A phenylalanine on a short helix of the target, ringed by nonpolar binder side chains, was the most distinctive residue of this site. The target was a tunicamycin resistance protein from Hyphomicrobiales, possibly a single domain of it, and the binder was a 73-residue, three-helix minibinder. All structures and outcomes were predicted computationally, and none was verified by experiment.

Target sequence: MFVLINGSFGIGKTTLAKRLAADMPGAVISDPEDVGYVLQRTPAFLLSMKRKPADYQDMALWRRLIVMQAVLKHRSALIEIVPMAFTDRTYFAALETKLAQTAPVLKLCLIAPLATVRERLEARAASEKRPLGEFEIMRSAQCVAAHADPIFGRPVDAMQAPDVLAATVRAMIDAEAFRPAAP

Starting binder: QERFSRAERAFQRLVRRVLDDDDAGDPDLERTAQALLRFLRLFADRFGPPPGPPSAADFEAFDRAFRRFLRRR

That phenylalanine, Phe45, formed a hydrophobic patch with target Leu46 and Leu47. The site continued across Val38, Leu61, Leu65, Met68 and Leu72, bordered by Arg41, Arg64 and Arg75. Each variant was built on the running best and compared with it, and all replacements were in the binder.

The variant L37N+L40Q+G48W was predicted to be harmful, and no reliable binding pose emerged. On helix 2, Leu37 had rested against target Val35 and Leu65, and Leu40 against Val38 and Thr42, while loop residue Gly48 only grazed Arg41. Polar amides probably suited this largely nonpolar surface poorly, although the new tryptophan could also have contributed.

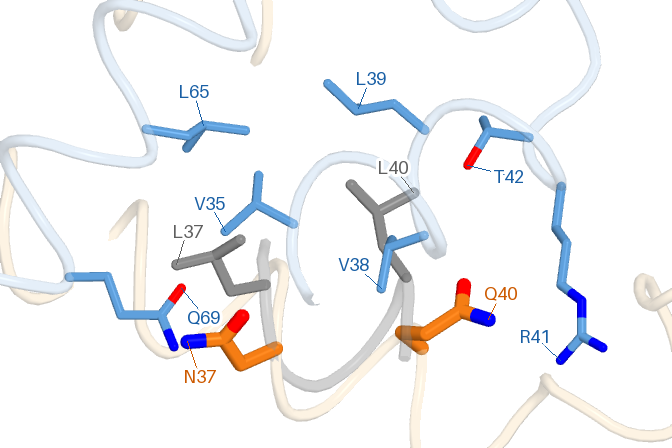
L40Q and L37N near target Val35, Val38, Thr42 and Leu65, with old side chains in gray, new ones in orange and target residues in blue. Throughout, dashed lines are the polar contacts of just the one model drawn; some don't hold up in repeat predictions, and the text doesn't count them.

L36R was predicted to destabilize the complex, leaving the binder's placement uncertain. Leu36, on helix 2, had lain against target Leu65. A long, charged arginine was presumably a poor substitute in this hydrophobic spot.

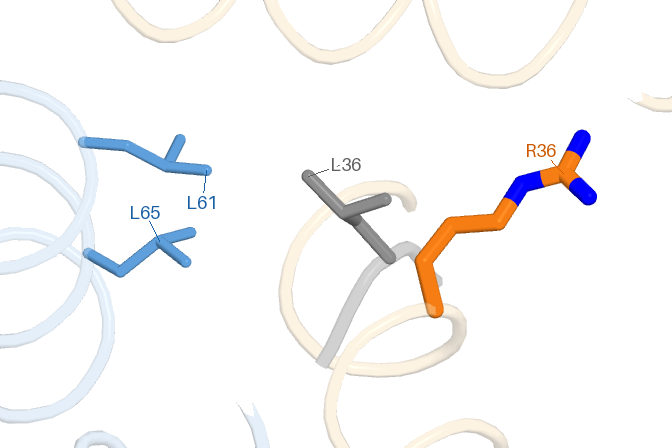
L36R beside target Leu61 and Leu65.

L19I was predicted to be harmless but brought no gain. Leu19, on helix 1, had touched target Ala60 and Leu61 and formed a backbone hydrogen bond to Arg64. Isoleucine kept only Leu61, while binder Val18 took over the hydrogen bond and lost Leu65. These small shifts apparently balanced out, and leucine was retained.

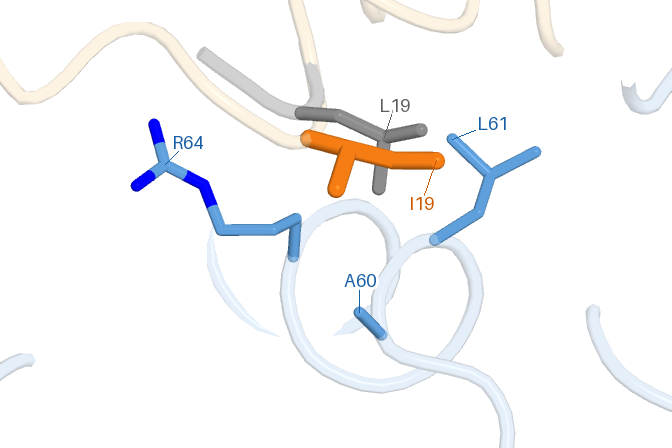
L19I with target Ala60, Leu61 and Arg64.

With E8M, the modelled interface improved. Glu8, on helix 1, had scarcely reached target Phe45 and Leu46, whereas methionine packed against Phe45, although binder Phe4 lost its contact with that ring. A flexible, nonpolar side chain likely matched the patch better than a carboxylate. This variant became the running best.

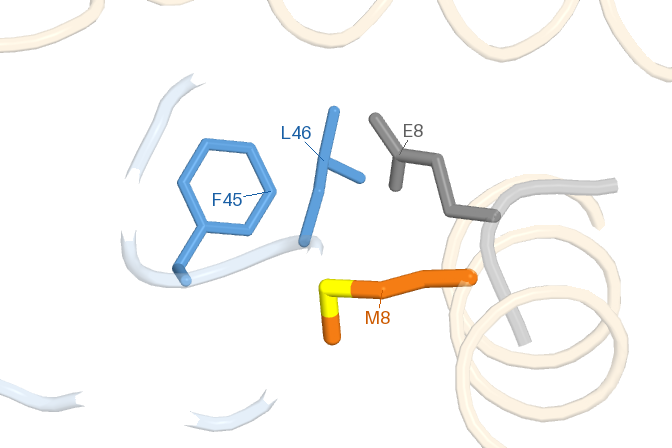
E8M next to target Phe45 and Leu46.

The predicted effect of R41G was negative. Binder Arg41, on helix 2, had covered target Val38, which glycine hardly touched. A new backbone hydrogen bond from binder Val18 to Arg64 did not compensate. Lost packing and glycine's tendency to loosen helices were both plausible causes.

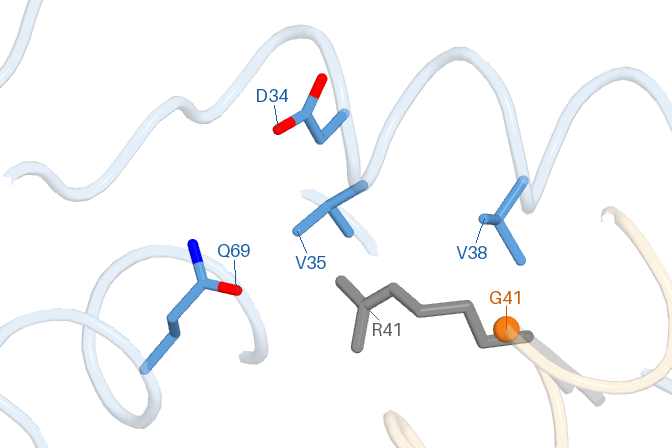
R41G near target Asp34, Val35, Val38 and Gln69.

Q34E+F62Y+F66Y was predicted to stabilize the complex. On helix 2, Glu34 lay against target Leu72 as the glutamine had. On helix 3, position 62 moved from Leu46 to Phe45, and position 66 made no lasting target contact with either ring. Elsewhere, binder Leu36 regained Leu65 and Phe43 reached Leu46, while Met8 lost Phe45. No single replacement could be credited, and all three were carried forward.

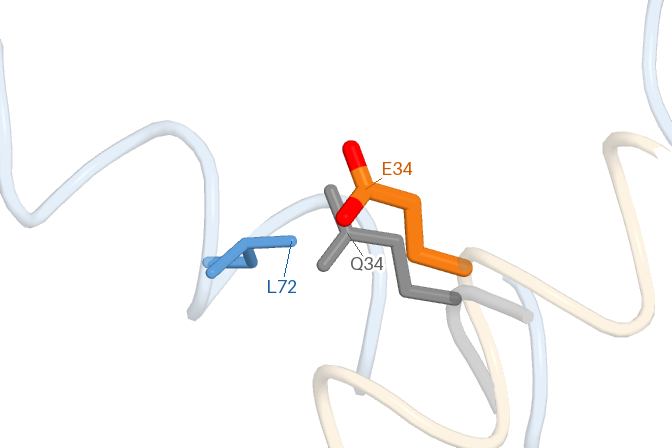
Q34E against target Leu72.

After E34V+R41L+Y62W, the modelled interface deteriorated sharply, and no dependable pose remained. In the running best, Glu34 had touched target Leu72, Tyr62 had touched Phe45, and binder Arg41 had both covered Val38 and formed a salt bridge with target Asp34. Leucine could not supply that charge pair, but the shorter valine or bulkier tryptophan may have mattered as much.

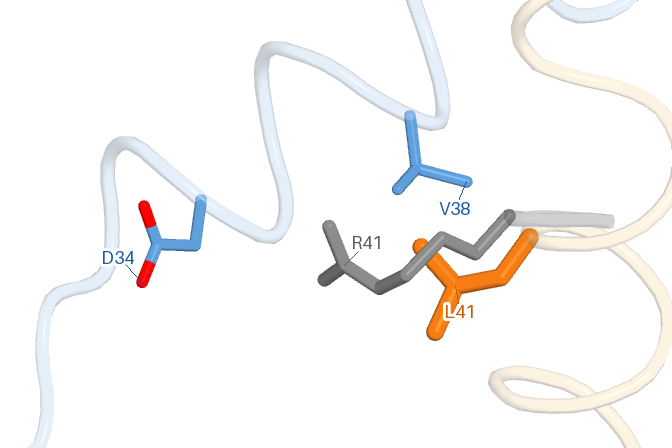
R41L beside target Asp34 and Val38.

P54L was predicted to be very harmful. Proline and leucine, in the loop before helix 3, both contacted target Phe45, so the contacts did not explain the result. The rigid proline may have held the loop in a shape that fitted the ring.

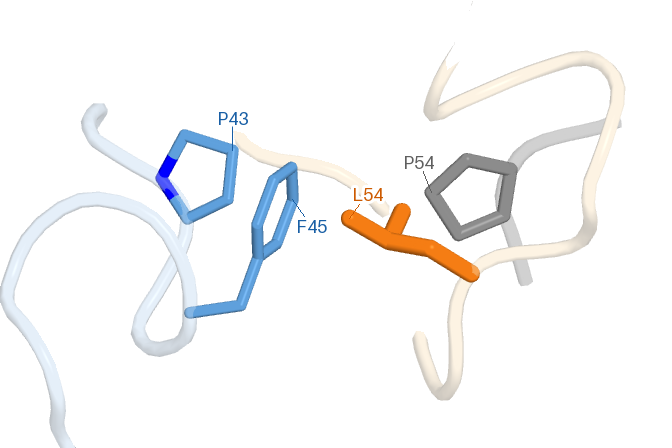
P54L with target Pro43 and Phe45.

For D22E+E30F+L40S, the predicted effect was strongly negative. Loop residue Asp22 had formed salt bridges with target Arg64 and Lys98, which the longer glutamate did not maintain. On helix 2, Phe30 exchanged a salt bridge with Arg75 for packing against Met68, Val71 and Leu72, and binder Glu34 lost Leu72. Ser40 only brushed Val38 and Thr42, where leucine had engaged Thr42 and Leu47. The losses apparently outweighed the new packing, but their shares could not be separated.

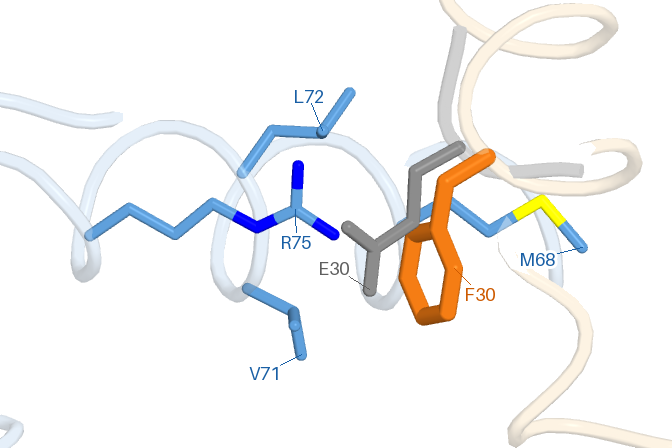
E30F among target Met68, Val71, Leu72 and Arg75.

F4Y was predicted to destabilize the complex severely. Phe4, in the loop at the binder's N terminus, was again touching target Phe45 in the running best, and tyrosine did likewise. The contacts offered no explanation, though the added hydroxyl may have been hard to accommodate in nonpolar surroundings.

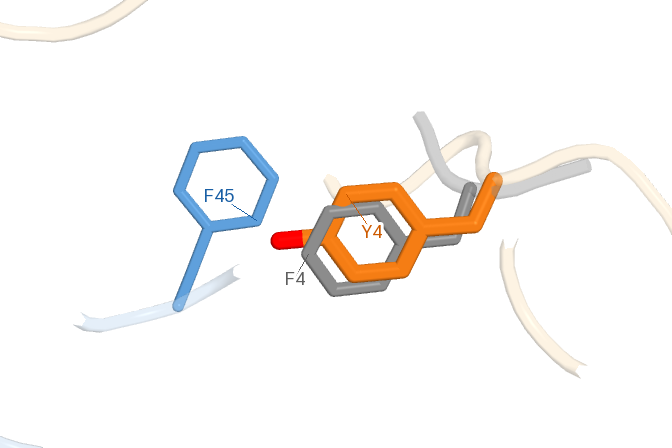
F4Y against target Phe45.

The modelled interface deteriorated markedly with F4Y+Q12M+P54S. Tyr4 stayed on target Phe45, but Met12, on helix 1, packed against Leu46 in place of the glutamine's hydrogen bond to the Phe45 backbone. Ser54 fell away from Phe45, and binder Phe43 lost Pro43 and Leu46. Because F4Y alone had caused a large predicted loss, the cost of the other two replacements remained unclear.

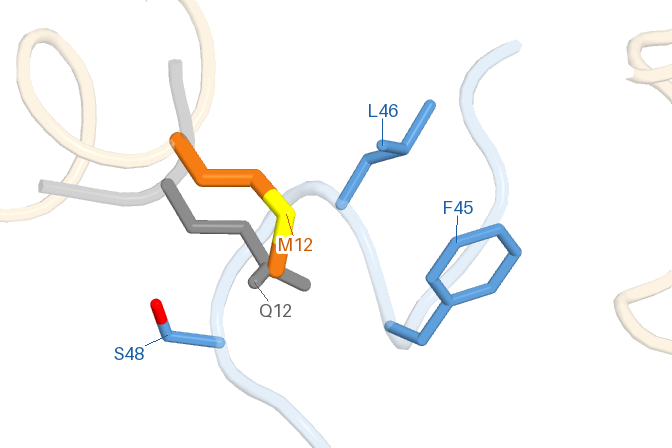
Q12M near target Phe45, Leu46 and Ser48.

L36A had a strongly negative predicted effect and gave no trustworthy pose. Leucine had contacted target Leu65, and neither a small nonpolar residue nor the earlier arginine could replace it. This suggested a need for both bulk and hydrophobicity, possibly to support the binder's own fold as well.

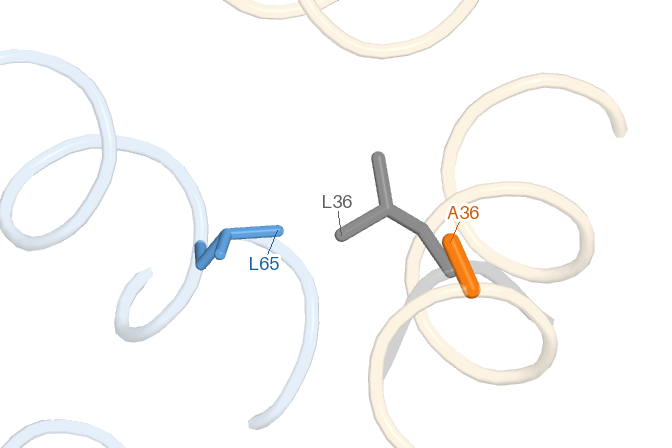
L36A opposite target Leu65.

E30Q was predicted to be helpful. Glutamine gave up the salt bridge to target Arg75 and settled against Met68 and Leu72, while binder Glu34 took over the pairing with Arg75. Binder Asp22 gained a backbone hydrogen bond to Lys98 and Leu37 reached Gln69, although Val18 lost Met68. A neutral residue probably sat more easily on this nonpolar surface, with a nearby acid available for the arginine. The replacement joined the running best.

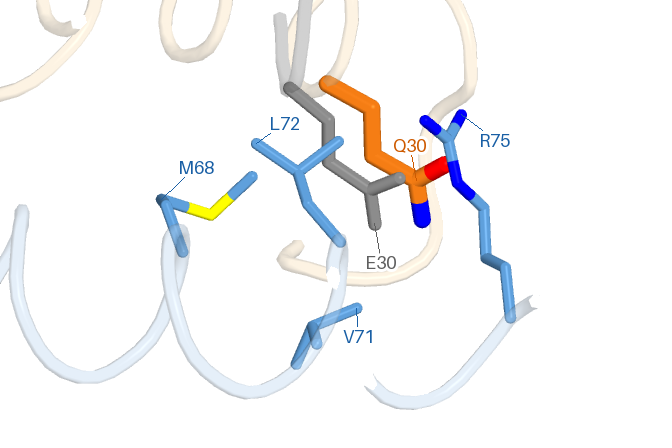
E30Q with target Met68, Val71, Leu72 and Arg75.

L19Q+L40W+F43E was predicted to destabilize the complex. Trp40 reached beyond the leucine's Val38 and Thr42 site, contacting target Leu39, Thr42, Leu46, Leu47 and Leu61 and hydrogen bonding to the Leu46 backbone. However, Gln19 kept only Leu61, and Glu43, on helix 2, largely lost the phenylalanine's packing on Pro43 and Leu46.

Polar contacts formed with target Asp34, Arg41 and Arg75, but on helix 1, Phe11 lost Leu46, Val15 lost Leu47 and Gln12 lost its hydrogen bond. The tryptophan may have crowded that helix aside, although the two polar replacements were also possible causes.

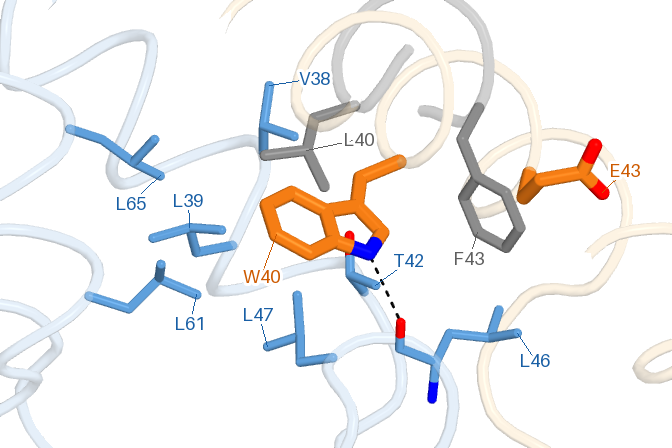
L40W and F43E near target Val38, Leu39, Thr42, Leu46, Leu47 and Leu61.

The predicted effect of P50V+Y66L was positive. Loop residue Pro50 had grazed target Arg41 and Pro43, and valine made no persistent contact. Leu66 lightly touched Leu46, which tyrosine had not. The clearest change lay elsewhere, as binder Met8 now packed against both Phe45 and Leu46, suggesting an indirect adjustment of the binder. Both replacements were kept, their separate roles unresolved.

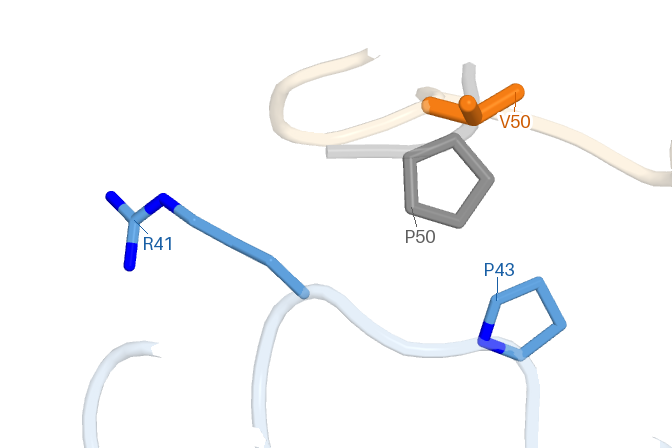
P50V near target Arg41 and Pro43.

V15M+L40F+A44M was predicted to be highly harmful. Met15, on helix 1, kept target Leu47 but traded Leu61 for Leu46. Phe40 added Leu39, Leu47 and Leu61 to the leucine's contacts, and Met44, on helix 2, kept Arg41 but lost Val38. Despite new hydrogen bonds to target Arg64 and Arg75, binder Gln12 lost the Phe45 backbone and Leu46, and Val18 lost Leu61. Enlarging three interface residues together probably overfilled the space.

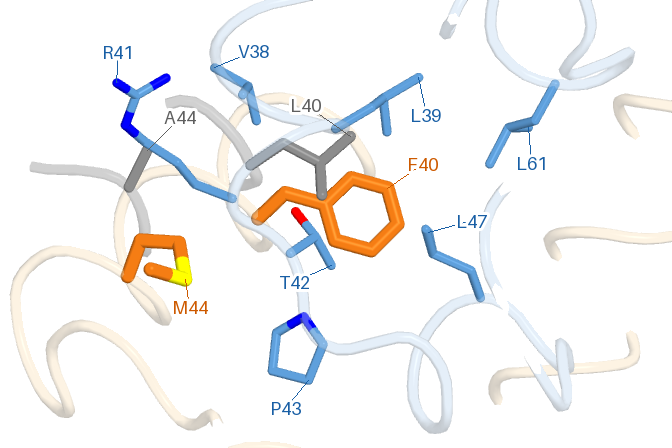
L40F and A44M near target Val38, Leu39, Arg41, Thr42, Leu47 and Leu61.

R68E left the modelled interface about as favorable as before. Neither arginine nor glutamate at this helix 3 position held a contact with the target, which likely explained why reversing the charge mattered little. Added packing by binder Leu36, Leu40 and Leu66 brought no clear benefit, and arginine was retained.

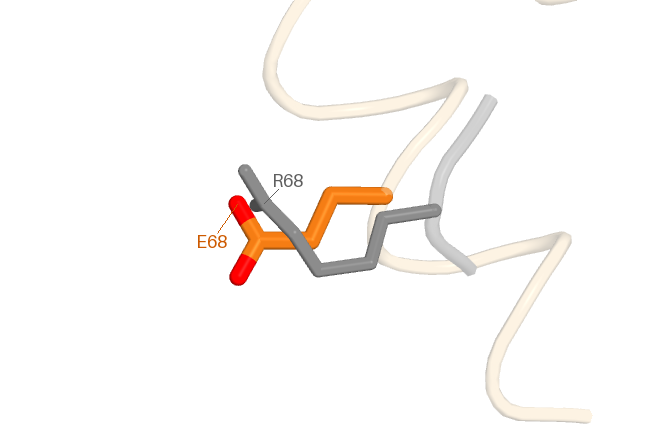
R68E, with no target residue close enough to be drawn.

The overall best design carried E8M+E30Q+Q34E+P50V+F62Y+F66L. Its interface was modelled with confidence and was predicted to be far better than that of the starting binder.

Final binder: QERFSRAMRAFQRLVRRVLDDDDAGDPDLQRTAEALLRFLRLFADRFGPVPGPPSAADFEAYDRALRRFLRRR

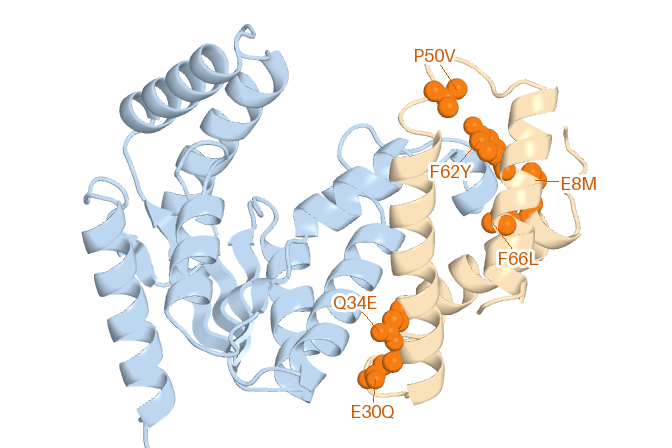
The final complex, with the target in pale blue, the binder in pale orange and side chains that differ from the start as orange spheres.

The predictions favored a close-fitting, nonpolar cover over target Phe45 and Leu46, supplied by binder Phe4, Met8, Phe11, Phe43, Pro54 and Phe59, with Gln12 hydrogen bonding to the Phe45 backbone. Across target Val38, Leu47, Leu61 and Leu65, they favored medium-sized aliphatic side chains: valine at binder positions 15 and 18, leucine or isoleucine at 19, and leucine at 36, 37 and 40. At the edges, the preferred arrangement placed a neutral Gln30 against target Met68 and Leu72, Glu34 at Arg75, Asp22 at Lys98 and binder Arg41 over Val38.

Taken singly, the replacements to avoid in these models were tyrosine at binder position 4, arginine or alanine at 36, glycine at 41 and leucine at 54. Polar or aromatic residues at position 40 also accompanied predicted losses, although they were only tried alongside other replacements. Extra contacts did not ensure a better prediction, particularly when helix 1 lost its hold around target Phe45.